Designing an antibody Fv against a Pseudomonas Sel1 repeat family protein

This site on a Pseudomonas Sel1 repeat family protein is mostly helical and crowded with arginines, with acidic and hydrophobic side chains scattered between them. A binder has to accommodate that positive charge and cover the nonpolar patches without leaving buried polar groups unpaired. All structures and outcomes here come from a prediction model and may not reflect real binding.

Target sequence: MRVAEWLLDSPRLSESHNAKHLAGRLLKQPAREGVVAAQSRLGQLMCRECGNARDRRIGQDLLRQAARAGDHRAQVELGLLED

Starting design: VH: QVQLPESGPRLVKPSETLSLTCSVSGESINKRSDAWTWIRQHPGKGLEWIGNINYRGNTNYSPSLKTRLTISIDTSKNQFYLRLNSATAADTAVYYCAREELSRDPDDDSGFVMDVWGQGTTVTVSS VL: DIVMTQSPLSLPVTPGEPASISCRSSQSVDDELGYRLLDWYLQKPGQSPQLLIYLGSRRLSGVPDRFSGSGSGTYFTLKISRVEAEDVGVYYCMQLVQNNLTFGQGTKVEIK

Backbone model:
Amino acid sequence: MRVAEWLLDSPRLSESHNAKHLAGRLLKQPAREGVVAAQSRLGQLMCRECGNARDRRIGQDLLRQAARAGDHRAQVELGLLED
Amino acid sequence: QVQLPESGPRLVKPSETLSLTCSVSGESINKRSDAWTWIRQHPGKGLEWIGNINYRGNTNYSPSLKTRLTISIDTSKNQFYLRLNSATAADTAVYYCAREELSRDPDDDSGFVMDVWGQGTTVTVSS
Amino acid sequence: DIVMTQSPLSLPVTPGEPASISCRSSQSVDDELGYRLLDWYLQKPGQSPQLLIYLGSRRLSGVPDRFSGSGSGTYFTLKISRVEAEDVGVYYCMQLVQNNLTFGQGTKVEIK
Repeated sequence: MRVAEWLLDSPRLSESHNAKHLAGRLLKQPAREGVVAAQSRLGQLMCRECGNARDRRIGQDLLRQAARAGDHRAQVELGLLED
Repeated sequence: QVQLPESGPRLVKPSETLSLTCSVSGESINKRSDAWTWIRQHPGKGLEWIGNINYRGNTNYSPSLKTRLTISIDTSKNQFYLRLNSATAADTAVYYCAREELSRDPDDDSGFVMDVWGQGTTVTVSS
Repeated sequence: DIVMTQSPLSLPVTPGEPASISCRSSQSVDDELGYRLLDWYLQKPGQSPQLLIYLGSRRLSGVPDRFSGSGSGTYFTLKISRVEAEDVGVYYCMQLVQNNLTFGQGTKVEIK
């Protein structure tokens, strides 16, 4: 979690494709284990960074799980994904 | 209520371009969360995915059709389009447009699925 | 491409009896996060396809609970616990693991 958050939130790294890819890899295990913040961040990445149906489907479900658990980022992101 | 009527010529001659329009009503296609999809069904056969497009014009194409295929979108007309060049009899099918929609309701598990389909339009490629 | 193979291709049923349709993929449709990237669609006679089951086992809102999906990896099953007359049509599985989405051949369910 902490390294992934640093990669995504660092001003120098946050726009890097490689940093986003690495953060996504680091978030997968915590998200699988049900860590809400990991589900929220990974879901956001998958919905924004990839244009394929697989990543959108998975990312959406992660955001929905996080939003049901009360995660503010996920609730905002679901609103931003829908008009 | 969202509807996705397909339109275009029902008869196409071999070697000509097959062109179809999907007109979206009941919502804007200028939504970041949606993908707009073409699918076809050959006579007596199953479903075949053709490709999709998002509101910014980013596309994914079936590899078997990619060299002849263009999908485009016009958000000002609320329409997206299929063009398939160099048509042959093998392109005879019912053509459907479909929407993948992100549900905003956390209690609704629809997700990104093809949950709304057009009624389909038959296109025949024949001399 | 991932090839999706359905069995049986034709399934005559008696109303009130259970039905089972299998779908086999040439590669795993599982994701490392545990998602099963497989949908089930029903195309009723003269109608467009409609989604029934997504992510292997999740029913779309409004789909009756007599429909259930299960499976993982390369083998998936759609079950109808008690077939009704409105359930006739052609059932398709579809994978979305790749950018190139592929359907099974279809299973035609008919009432005897």

Numbering is sequential along each chain, not by an antibody scheme. Binder residues are marked VH or VL, and unmarked residues are the target's.

Trial 1 combines VH D109E with VL Y35F/L55I. VL Tyr35 rests on Ile58 and Asp61 and hydrogen-bonds to Asp61 and Gln65, while VH Asp109 grazes Arg64 and VL Leu55 grazes Arg57. Per the model, the set probably impairs recognition severely. No reliable pose emerges. Phenylalanine lacks the hydrogen-bonding hydroxyl, a plausible but unisolated cause.

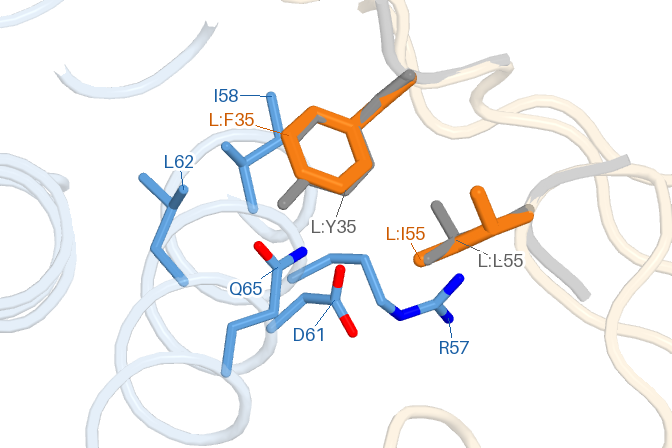
VL Y35F/L55I near Arg57, Ile58, Asp61 and Gln65, with old side chains gray, new ones orange and target residues blue. These views use one predicted model apiece and draw its polar contacts as dashes; the text follows the consensus of the predictions, so the two can differ.

Trial 2 makes VH D115N and VL V97G. The aspartate has no lasting contact, and the valine only brushes Arg54. The pair seems inconsequential for predicted binding and is not kept. Glycine still brushes Arg54, and VL Leu96 shifts from Arg57 to Arg54, so neither original side chain appears to contribute much.

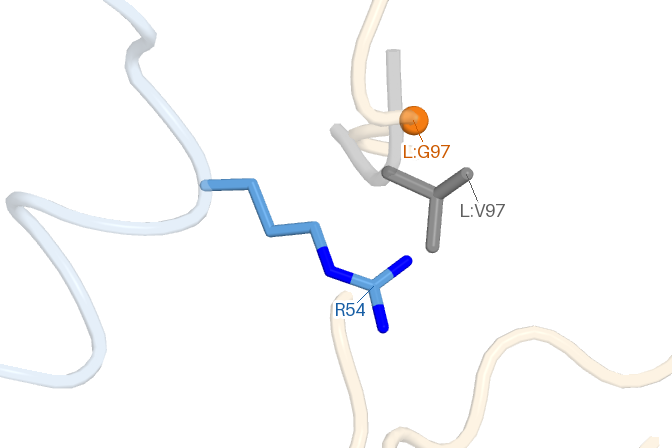
VL V97G near Arg54.

Trial 3 joins VH S103N/D108R to VL Y35K. Besides the tyrosine, it replaces residues whose backbones hydrogen-bond to Gln60 and Arg64, respectively. Relative to the best design so far, it seems to strongly disfavor the modelled complex. The binder cannot be placed with confidence. Adding positive charge against so many arginines may be the trouble.

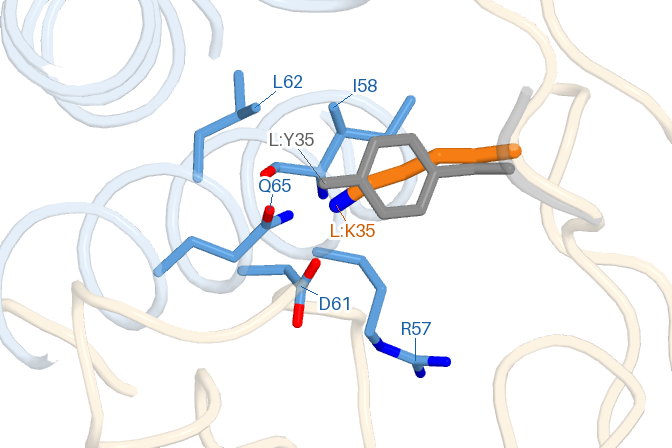
VL Y35K laid onto the earlier pose, near Ile58, Asp61 and Gln65.

Trial 4 makes VH R32H/L102D/D108S. VH Arg32 is free of the target, VH Leu102 lies against Gln60 and Leu78, and the VH Asp108 backbone bonds to Arg64. The predicted hold on the target loosens. The new aspartate only skims Gln60 and the serine only skims Arg64. A short, charged side chain probably covers Leu78 poorly.

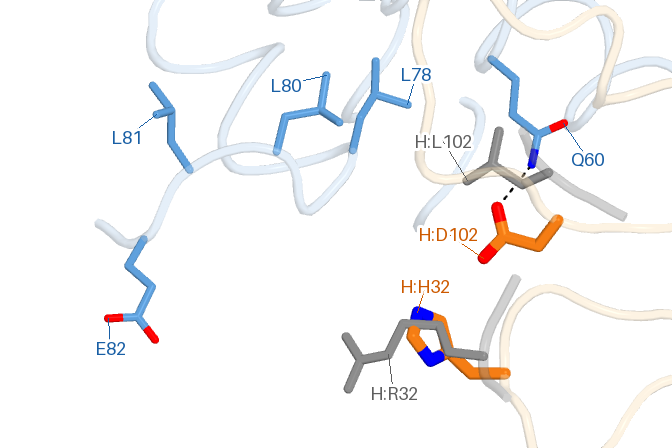
VH L102D/R32H, with Gln60, Leu78 and Leu81.

Trial 5 tests VH N30D with VL L33F/G34D. VL Leu33 sits against Lys28 and Leu42, VL Gly34 grazes Arg32, and VH Asn30 makes no stable contact. The model suggests that recognition suffers, and the pose becomes uncertain. The ring may crowd the leucine's niche, or the loop may need glycine's flexibility.

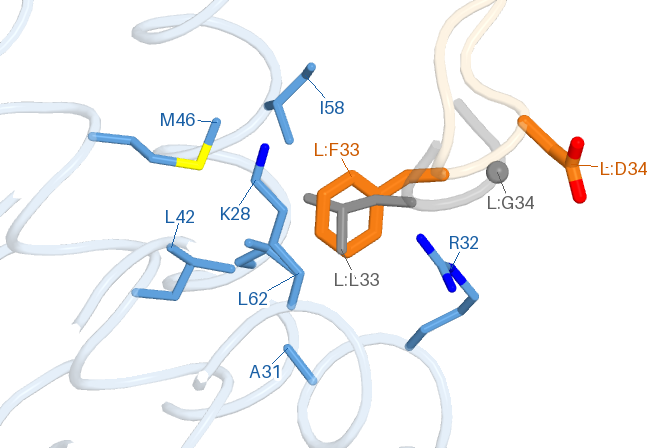
VL L33F/G34D near Lys28, Arg32 and Leu42.

Trial 6 makes VH D109K and VL Y35H/N99H, replacing the aspartate near Arg64, the tyrosine on Ile58, and an asparagine that hydrogen-bonds to Asn52. The combination appears very unfavorable to predicted binding and yields no dependable pose. Histidine may fall short of the tyrosine's partners, and lysine may repel Arg64.

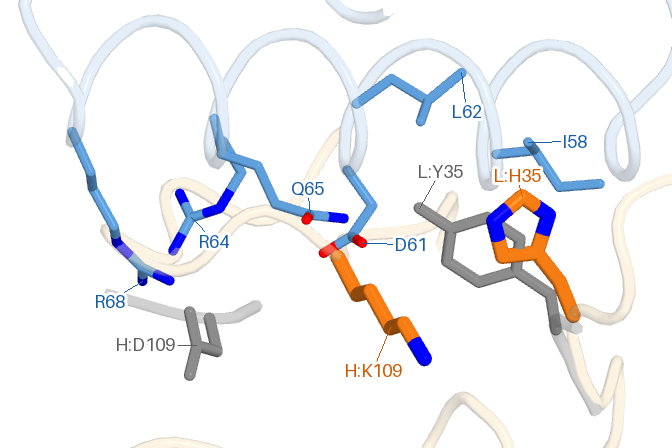
VL Y35H and VH D109K laid onto the earlier pose, near Asp61, Arg64, Gln65 and Arg68.

Trial 7 makes VH N60H/L102R/D109E. The old residues respectively bond to the Gly51 backbone, cover Gln60 and Leu78, and graze Arg64. Complex formation seems about unaffected in the model, so the starting design stays. Histidine keeps the Gly51 bond, and arginine keeps the leucine's packing while reaching the Glu77 backbone, although VH Pro106 loses its bond to Arg68. Arginine's long aliphatic stem probably stands in for leucine.

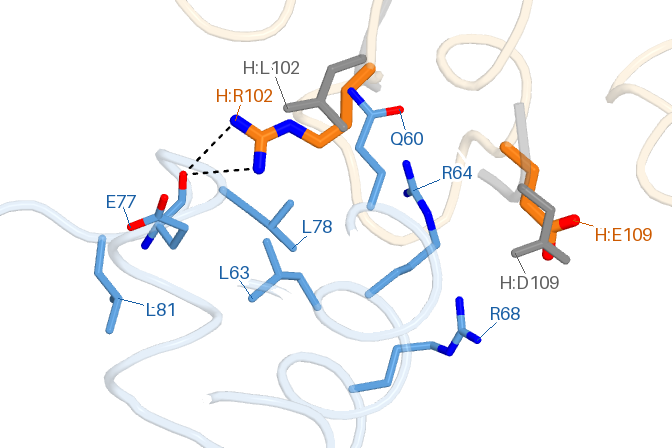
VH L102R/D109E near Gln60, Arg64, Glu77 and Leu78.

Trial 8 makes VL Y35T/L37Y/L55E. VL Tyr35 and VL Leu37 both lean on Ile58, the latter also on Arg54, and VL Leu55 borders Arg57. The computed hold loosens sharply, leaving no trustworthy pose. Shrinking one neighbor of Ile58 while enlarging the other may spoil the fit.

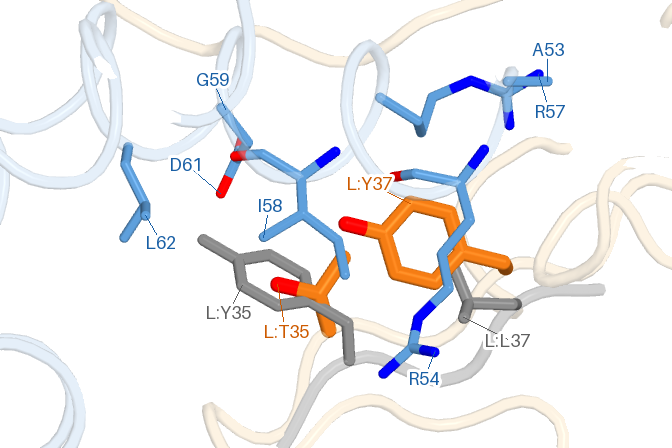
VL Y35T/L37Y laid onto the earlier pose, near Arg54, Ile58 and Asp61.

Trial 9 combines VH K31Y/L102W with VL L33W. The lysine has no steady partner, VH Leu102 covers Gln60 and Leu78, and VL Leu33 meets Lys28 and Leu42. Per the model, recognition is probably impaired. The placement is unreliable, perhaps because tryptophan is too bulky at one or both leucine sites.

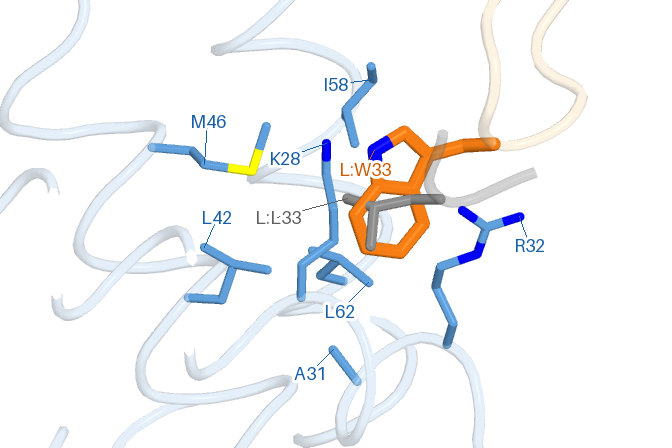
VL L33W near Lys28, Arg32 and Leu42.

Trial 10 makes VH A35L/Y55H and VL L101Q. VH Ala35 just reaches Arg56, and the other two have no lasting contact. The set seems favorable to predicted binding and becomes the best design so far. VH Leu35 packs against Asn52, Ala53 and Arg56, VL Gln101 grazes Ala53, and VH His55 stays clear. VH Asn54 and VH Arg56 gain hydrogen bonds to the backbones of Cys50 and Glu49. Leucine plausibly fills a gap and settles the neighboring loop, though it is not tested alone.

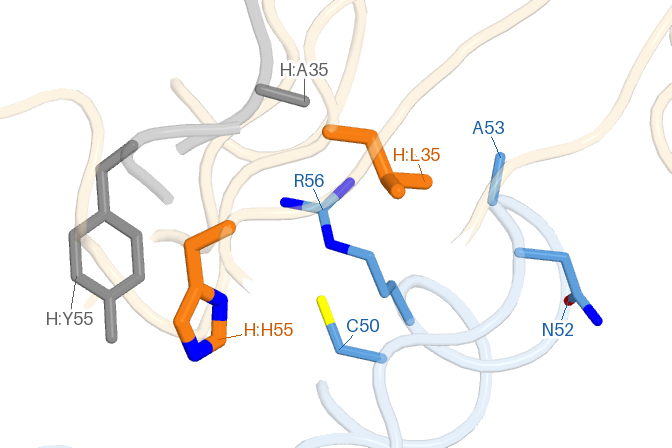
VH A35L/Y55H, with Cys50, Asn52, Ala53 and Arg56.

Trial 11 adds VH D108I and VL L60A. The aspartate by now only brushes Arg64, and the leucine is off the interface. The pair seems to favor the modelled complex and is carried forward too. Isoleucine merely grazes Arg68, VH Pro106 loses its contacts with Arg64, Arg68 and Leu80, and two binder arginines approach target arginines. These contacts do not explain the gain.

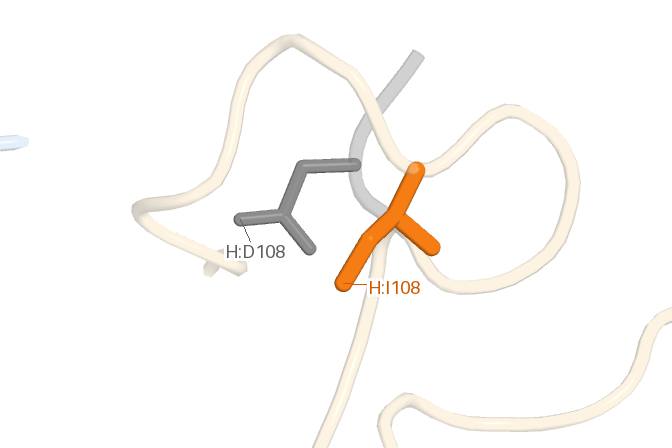
VH D108I, with the old binder laid onto the new pose and no target residue close enough to draw.

Trial 12 makes VH D34N and VL Y35R. The aspartate forms a salt bridge with Arg56, and the tyrosine now touches Leu62 as well as its earlier partners. The predicted hold weakens greatly, with no settled pose. Losing a countercharge and losing the phenol ring are both credible causes.

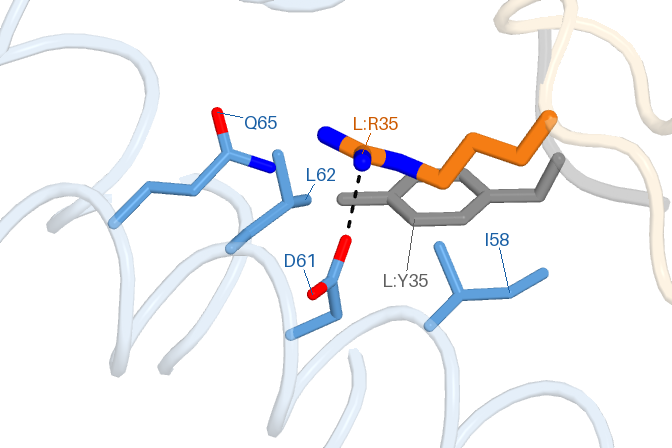
VL Y35R near Ile58, Asp61, Leu62 and Gln65.

Trial 13 pairs VH R104Y with VL L55K. The arginine bonds to the Glu82 backbone, and the leucine now lies against Arg57 and Asp61. The model expects much poorer recognition and finds no convincing pose. Lysine would put like charge beside Arg57, while tyrosine may be unable to keep the backbone bond.

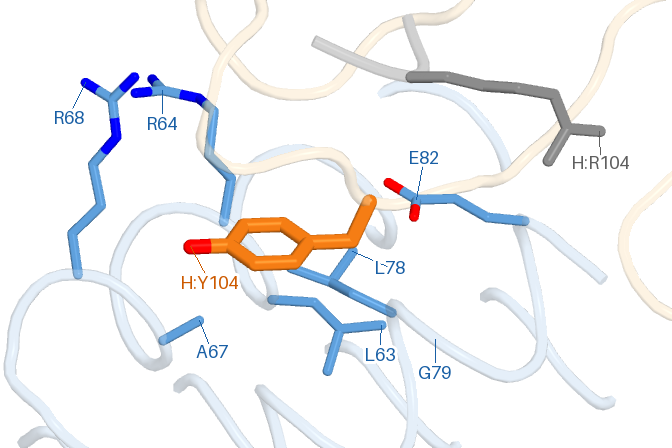
VH R104Y laid onto the earlier pose, near Leu78, Gly79 and Glu82.

Trial 14 makes VH R104K and VL L96E, replacing that same arginine and a leucine resting on Ala53 and Arg57. The pair looks highly unfavorable to predicted binding, and the pose is unresolved. Glutamate may be costly to bury even beside an arginine, and lysine may not reproduce the guanidinium's hydrogen bonding.

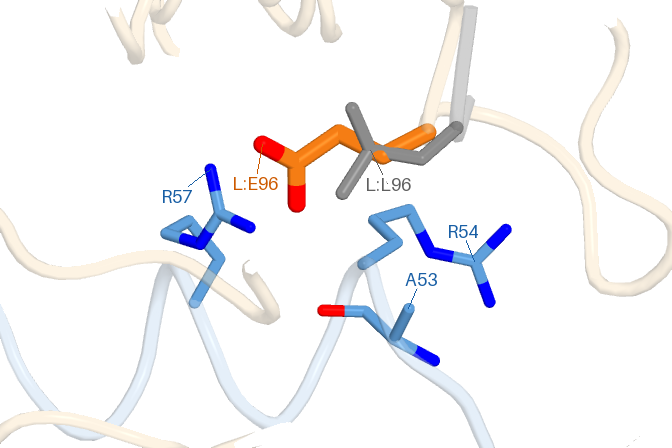
VL L96E laid onto the earlier pose, near Ala53, Arg54 and Arg57.

Trial 15 makes VH E100D and VL Y35N. The glutamate forms salt bridges with Arg56 and Arg57, and the tyrosine spans Ile58, Asp61, Leu62 and Gln65. Against the best design so far, the pair seems to disfavor the computed complex. Aspartate retains only Arg57 and asparagine only Ile58, and VH Leu35 comes off Arg56. Both replacements are probably too short.

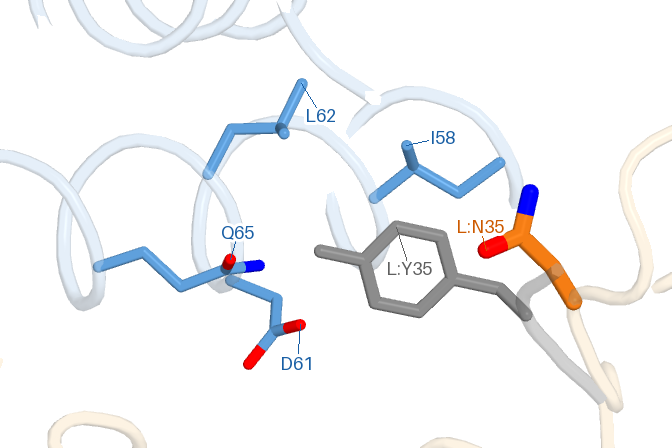
VL Y35N near Ile58, Asp61, Leu62 and Gln65.

Trial 16 combines VH R32S/I108L with VL Y54F. VH Arg32 now lies against the like-charged Arg48, VH Ile108 grazes Arg68, and VL Tyr54 rests on Arg57. The predicted hold is essentially unchanged, and the mutations are not kept. Leucine engages Ala67, Arg68 and Leu80, but serine leaves Arg48 and phenylalanine barely reaches Arg57. Gains and losses may cancel.

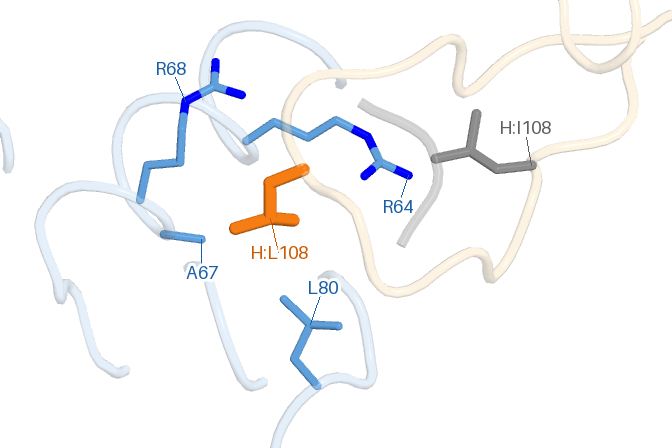
VH I108L near Ala67, Arg68 and Leu80, with the old binder laid onto the new pose.

Trial 17 makes VH E100W and VL D39S. Both acids form salt bridges with Arg57, and the glutamate also with Arg56. Per the model, recognition probably deteriorates badly. No credible pose remains, likely because Arg57 loses its countercharges and a bulky ring intrudes.

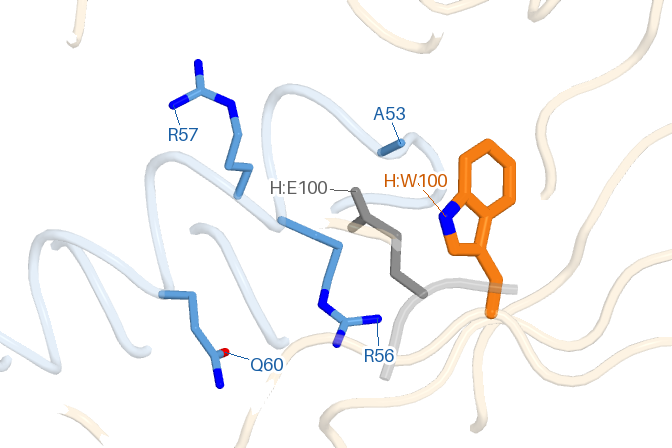
VH E100W near Ala53, Arg56, Arg57 and Gln60.

The best design overall comes from trial 11 and carries VH A35L/Y55H/D108I and VL L60A/L101Q. It is predicted to bind far better than the start, with moderate confidence in the interface.

Final design: VH: QVQLPESGPRLVKPSETLSLTCSVSGESINKRSDLWTWIRQHPGKGLEWIGNINHRGNTNYSPSLKTRLTISIDTSKNQFYLRLNSATAADTAVYYCAREELSRDPDIDSGFVMDVWGQGTTVTVSS VL: DIVMTQSPLSLPVTPGEPASISCRSSQSVDDELGYRLLDWYLQKPGQSPQLLIYLGSRRASGVPDRFSGSGSGTYFTLKISRVEAEDVGVYYCMQLVQNNQTFGQGTKVEIK

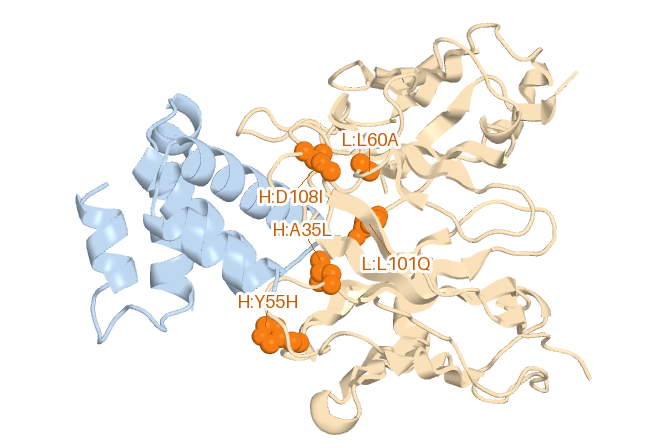
The final complex, with the target pale blue, the binder pale orange and the side chains that differ from the start as orange spheres.

Because the mutations always come in groups, each lesson is an inference. The predictions favor acids facing Arg56 and Arg57: aspartate at VH 34 and VL 39, and the longer glutamate at VH 100 to reach both. They favor tyrosine at VL 35, with its ring on Ile58 and its hydroxyl toward Asp61 and Gln65, since every variant replacing it fares worse.

Around this core, the predictions favor leucine at VH 35 against Asn52, Ala53 and Arg56, retained leucines at VL 33, 37, 55 and 96, and arginine at VH 104. VH 102 appears to accept leucine or arginine, and VH 108 isoleucine or leucine. They argue against removing the salt bridges, adding positive charge beside the target's arginines, and putting large rings or acids in place of the packing leucines.